User: The target is a Knr4/Smi1-like domain-containing protein from Psychrobacter, possibly just one domain of it.

Target sequence: MIKQKSFKPYSSEILPVGFVYPAAYIQLTKNTETVKSDEYFQWWFLNSTTEGAKLTYSLRNNKIKGFNLVPFAQNSEWMAYFDGDDCSGDPRVIVVDLTDLPSFMIFENFNEWLTKAEQDYW

Starting minibinder, 64 residues: DKALQLLFKLAQILQKIEDLRAVKEAIDEAKEYVKNSDDYTDDEKAELISILDEVEERIVKNHQ

Computed backbone of the complex, before any changes:
Amino acid sequence: MIKQKSFKPYSSEILPVGFVYPAAYIQLTKNTETVKSDEYFQWWFLNSTTEGAKLTYSLRNNKIKGFNLVPFAQNSEWMAYFDGDDCSGDPRVIVVDLTDLPSFMIFENFNEWLTKAEQDYW
Amino acid sequence: DKALQLLFKLAQILQKIEDLRAVKEAIDEAKEYVKNSDDYTDDEKAELISILDEVEERIVKNHQ
């Protein structure tokens, strides 16, 4: 399987006002090898330079009301977003199963989501 | 919500393609799928095709 080596986050110009990506996420943009579950890590981090990431961003709030979402990863029909209104510098993560809208899960921060993503299949 | 799922699936595919010819081919395949599908209403088909056309137009403009 082709492994993602790096990716670019979305430009600050399109992000919600006051939103700051968590530092751990920014480190991953430079080198995804820090994810320990090589063979079993199923999430793909969005690379903002691709047409896929541009489309994903345009769709970010389509069926999930009450949040200002910043998408950052996808695993098949699962989407992971930061809470764009969480300006703490360590925003909540919202995970959505696109086949079971409008249901969602919340993780307290990026590292909590990443720990789950590294250990479990989705 | 089948329409939304199709668009997110296409976005996932386009995340892994850097070749613009392959991107255009993927979009064309999605359009053909929509046109021939019984899963969408005529209104949903029109909306999906419009969105796909916008993506394709952006790609063309970025390569002039």

What is the site like?

Model: A target helix carrying Glu51, Leu55 and Leu59 lies beside strand residues Gln74, Met79 and Tyr81 and loops bearing Trp44 and Leu98. The binder meets it mainly through helix 1, with some help from helix 3. All the structures and outcomes here are computed predictions, with no experiment behind them.

User: The first round swaps in K16H. How does it compare with the parent sequence, the best design so far?

Model: The two are about level by the score, so the parent sequence stays. Histidine rests against the target's Trp44, as lysine does, and finds no new partner.

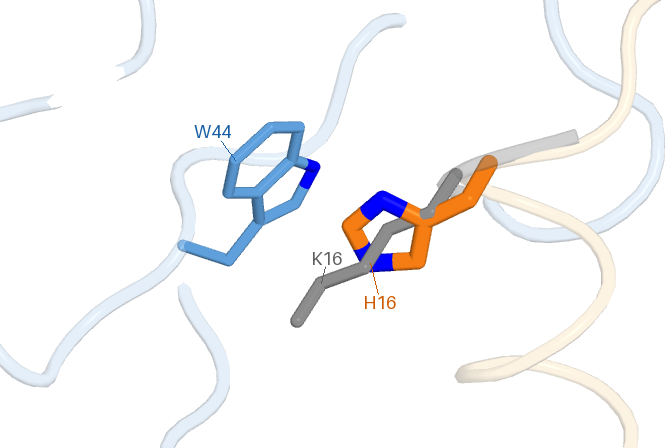
K16H beside target Trp44, with the old side chain gray, the new one orange and the target blue. Each close-up shows one of several predicted models, with close polar atoms joined by dashes; the text counts only contacts that most of the models share.

User: What about Q15E with R58I?

Model: That pair is far inferior by the score. The binder's Gln15 nestles among target Trp44, Leu46, Gly52 and Ala53, hydrogen bonding to Thr50 and the Asn47 backbone, while its Arg58 forms a salt bridge with target Glu51. The variant cannot be placed reliably, and neither swap can be blamed alone.

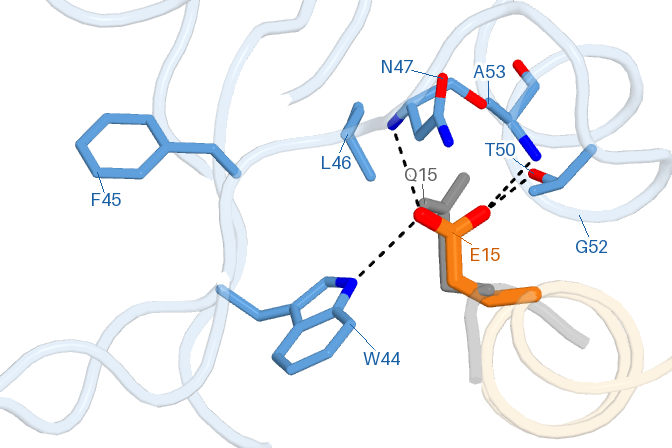
Q15E near target Trp44, Leu46, Asn47 and Thr50.

User: And D1S?

Model: It is roughly tied by the score and is not kept. Serine gives up the aspartate's salt bridge to target Lys63 and makes no lasting contact, so that terminal charge pair seems dispensable.

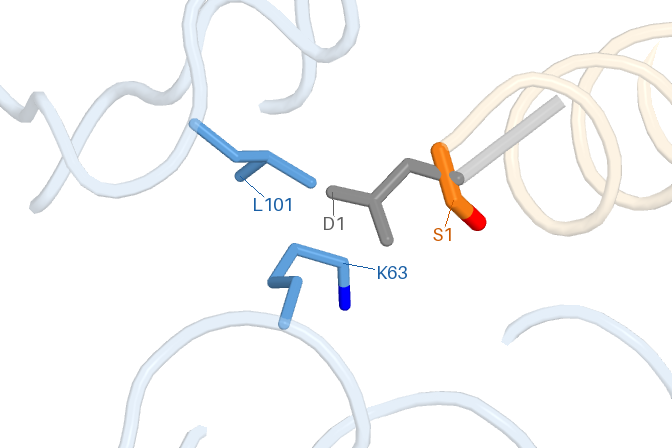
D1S with target Lys63 and Leu101.

User: How do Q5I, Q15E, R58I and V60I fare together?

Model: By the score, they are inferior. The binder's Ile5 keeps target Leu98 but loses Thr99, Ile58 drops the salt bridge, and position 60 stays off the interface. Glu15 still hydrogen bonds in its pocket, though burying a charge there may be costly. The backbone bond from binder Phe8 to target Gln74 also goes, so several causes are possible.

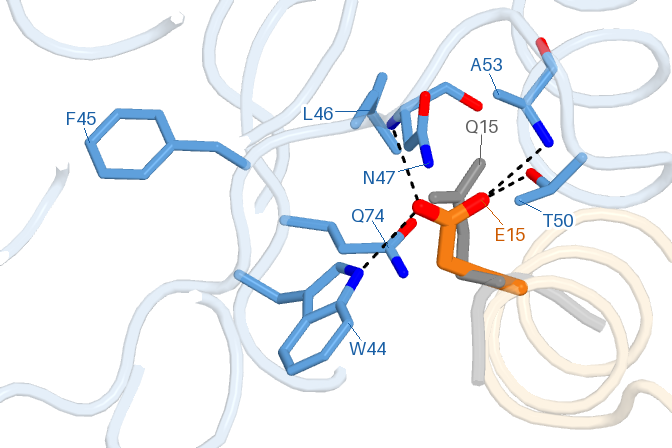
Q15E among target Trp44, Asn47, Thr50 and Ala53.

User: What does V55F do?

Model: It is superior by the score and becomes the parent sequence. Valine, on helix 3, only grazes target Glu51 and Leu55, whereas phenylalanine lies against both. The larger ring probably fills a gap, outweighing the loss of the binder's Arg58 salt bridge.

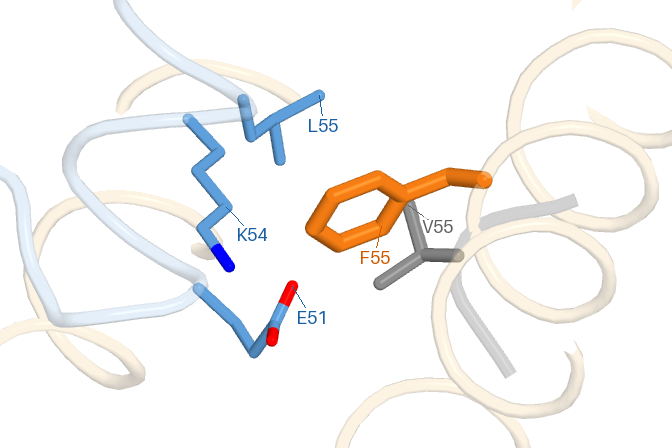
V55F facing target Glu51, Lys54 and Leu55.

User: And K16H on this background?

Model: This time it is superior by the score, and it is carried forward with Phe55. Both side chains again touch only target Trp44. A ring may suit that aromatic neighbour, but the contacts do not explain why the benefit appears only now.

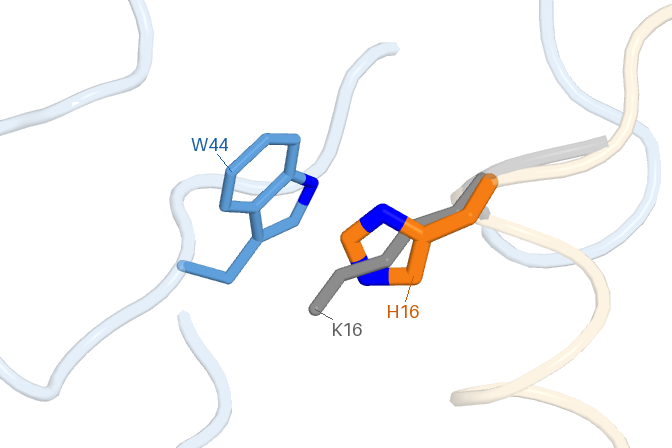
K16H next to target Trp44.

User: What happens with F8Y?

Model: The result is about even by the score, so Phe8 stays. Tyrosine preserves the ring's contacts with target Leu59, Met79 and Leu98, reaches Thr56, and adds hydrogen bonds to Tyr81 and the Leu59 backbone. Those bonds may merely repay the cost of taking its hydroxyl out of water.

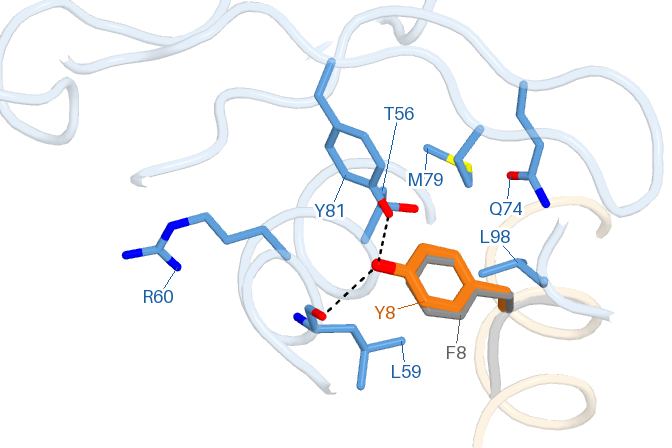
F8Y among target Thr56, Leu59, Met79, Tyr81 and Leu98.

User: How about I59V?

Model: Little changes by the score, and the parent sequence stands. Either residue on helix 3 leans against target Glu51, suggesting that isoleucine's extra carbon adds little.

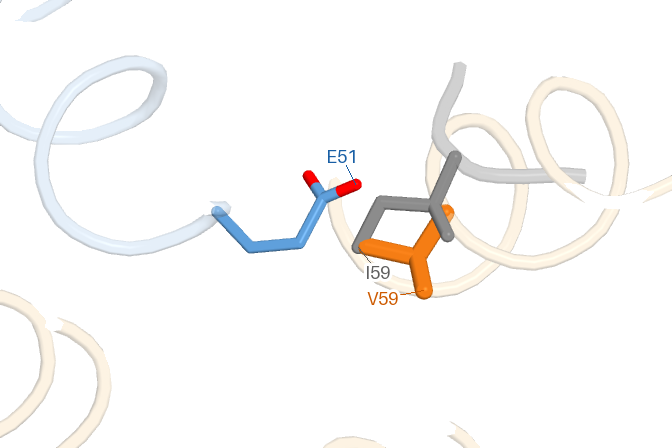
I59V beside target Glu51.

User: Suppose L4N, F8L, Q15W and H16L come together?

Model: That design is far inferior by the score, with no dependable docked arrangement. In the parent sequence, these helix 1 positions span the site from target Lys63 past Met79 to Trp44. Tryptophan may be too bulky for the glutamine's pocket, and leucine may underfill the phenylalanine's, but the effects cannot be separated.

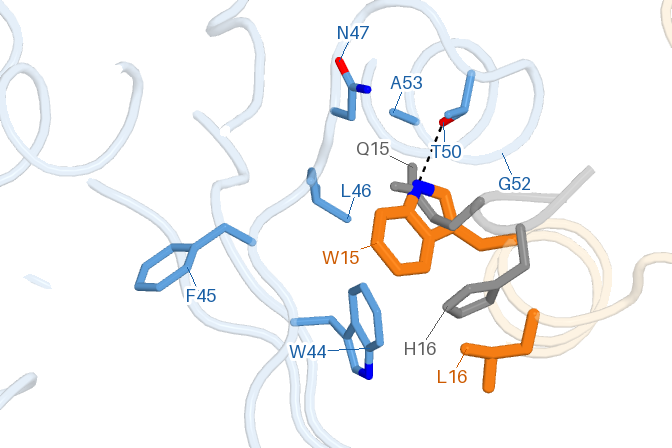
Q15W and H16L near target Trp44, Leu46 and Thr50.

User: What about Q5N alone?

Model: By the score it is far inferior. The binder's Gln5 lies along target Leu98 and Thr99, while asparagine, one carbon shorter, only brushes Lys63 and Leu98. Binder Phe8 also loses target Met79 and Gln74, and binder Ala11 loses Gly52, which suggests that helix 1 shifts in its seat.

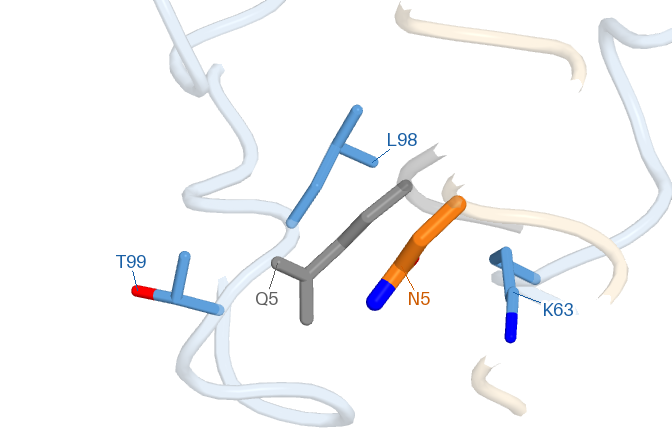
Q5N with target Lys63, Leu98 and Thr99.

User: And a round combining Q5V, F8Y, I59V and V60I?

Model: It is comparable by the score, so none is adopted. Val5 holds target Leu98 without Thr99, Tyr8 makes its extra hydrogen bonds, Val59 still meets target Glu51, and Ile60 has no stable partner. The binder's Lys9 and His63 gain contact with target Glu77 and Glu51, respectively. In this company, position 5 evidently does not need an amide.

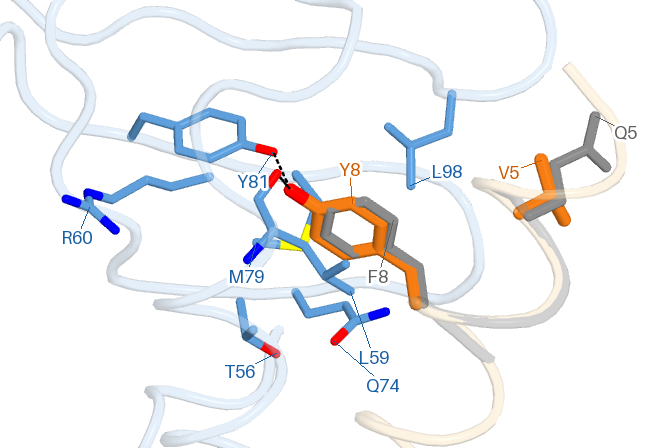
F8Y and Q5V near target Leu59, Met79, Tyr81 and Leu98.

User: What comes of L4Y with H16V?

Model: The pair is far inferior by the score. Tyr4 adds target Leu59 to the leucine's Lys63 contact, Val16 still touches target Trp44, and the binder's Asp1 loses its salt bridge. That bridge seems dispensable in the D1S round, so the contacts offer no clear explanation. Crowding at position 4 or losing the ring at 16 might matter.

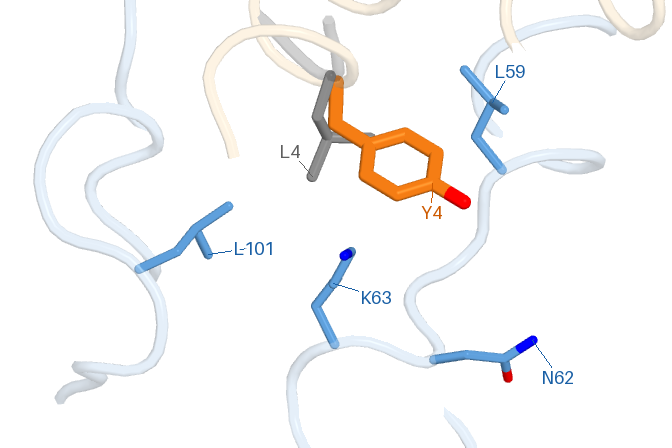
L4Y beside target Leu59, Asn62 and Lys63.

User: What does Q15S do?

Model: This single swap is far inferior by the score. In the parent sequence, glutamine fills its pocket and hydrogen bonds to target Trp44, Thr50 and the Asn47 backbone. Serine only skims the pocket, and binder Phe8 loses its backbone bond to target Gln74. Polarity without reach is apparently not enough.

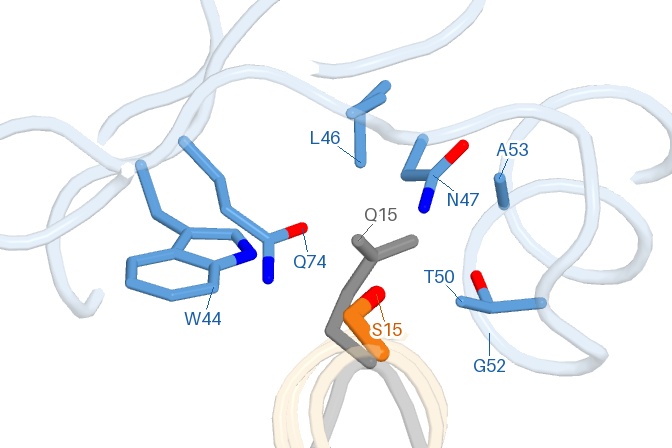
Q15S among target Trp44, Leu46, Asn47 and Thr50.

User: How about D1G, Q12M, L14E and F55Y?

Model: Together they are far inferior by the score, and the binder's placement becomes uncertain. The swaps alter residues that meet target Lys63, Gln74, Glu51 and Leu55. Glu14 could repel target Glu51, and the Tyr55 hydroxyl could disturb a snug fit, but both ideas are conjecture.

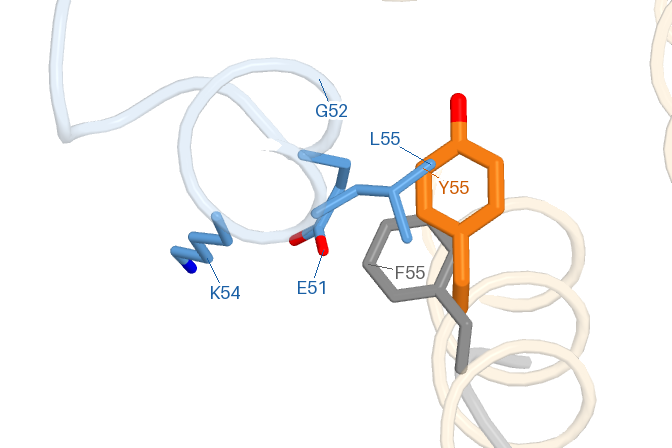
F55Y facing target Glu51, Lys54 and Leu55.

User: And F8Y with E29G?

Model: This combination is superior by the score, and both swaps enter the parent sequence. Tyr8 again keeps the ring's contacts and adds bonds to target Tyr81 and the Leu59 backbone. Position 29, on helix 2, has no persistent target contact before or after. Since F8Y alone ties on the same background, E29G seems to contribute, by itself or jointly, in a way the contacts do not reveal.

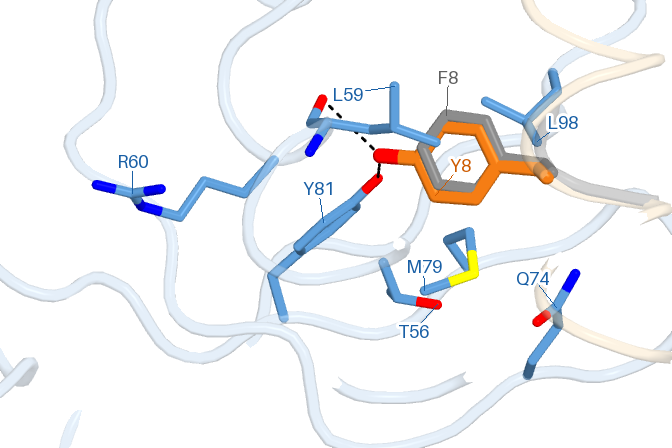
F8Y with target Leu59, Gln74, Met79 and Tyr81.

User: What about D1S, A3V, Q5V and L6A?

Model: The set is superior by the score and is kept. Ser1 trades the salt bridge with target Lys63 for a faint touch on Leu98, while Val5 covers target Leu98 and Thr99 as glutamine does. Positions 3 and 6 remain off the interface. Elsewhere, binder Lys9 gains a salt bridge to target Glu77, and binder Leu20 reaches Glu51. A subtle reseating may explain the gain, but no single swap can claim it.

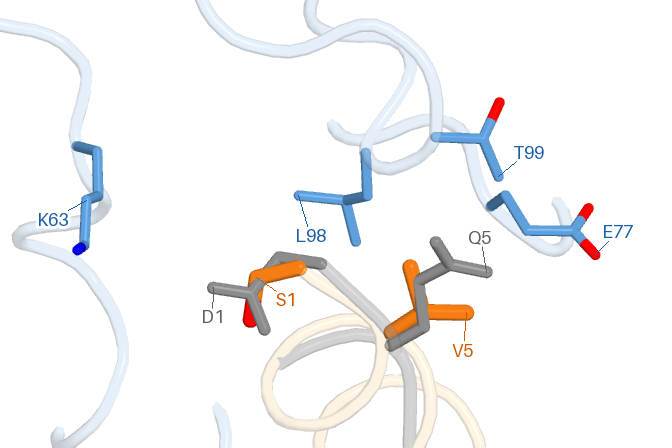
Q5V and D1S near target Lys63, Glu77, Leu98 and Thr99.

User: Which design is best overall?

Model: The one carrying D1S, A3V, Q5V, L6A, F8Y, K16H, E29G and V55F. It is far superior to the start by the score, with a confidently predicted interface.

Its sequence: SKVLVALYKLAQILQHIEDLRAVKEAIDGAKEYVKNSDDYTDDEKAELISILDEFEERIVKNHQ

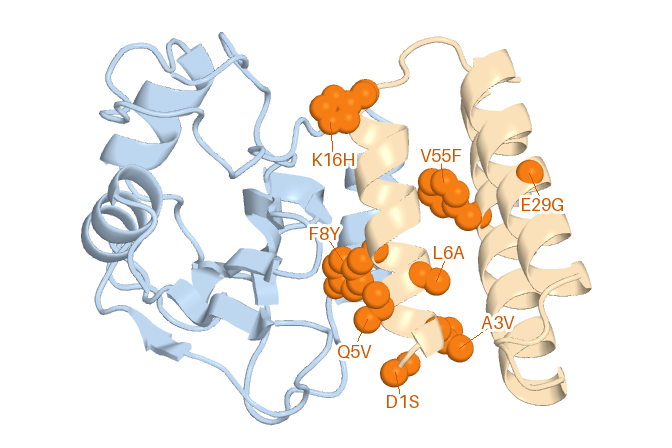
The final complex, with the target pale blue, the binder pale orange and the side chains that differ from the start as orange spheres.

User: So what does this target want from a binder?

Model: The predictions favor a helix anchored at binder positions 15 and 8. Position 15 suits glutamine, a neutral amide long enough to bond with target Thr50 and the Asn47 backbone. Position 8 suits phenylalanine or tyrosine against target Leu59, Met79 and Leu98.

Around these, they favor glutamine or valine at 5 against target Leu98, histidine at 16 beside target Trp44, and phenylalanine at 55 over target Glu51 and Leu55. The binder's small Ala11 sits against the target helix, and its Lys9 pairs with target Glu77, while the salt bridges from positions 1 and 58 appear expendable.

They argue most clearly against shortening to serine at 15 or asparagine at 5. Glutamate or tryptophan at 15, and aliphatic residues at 16, also look unfavorable, though that evidence comes only from combined swaps.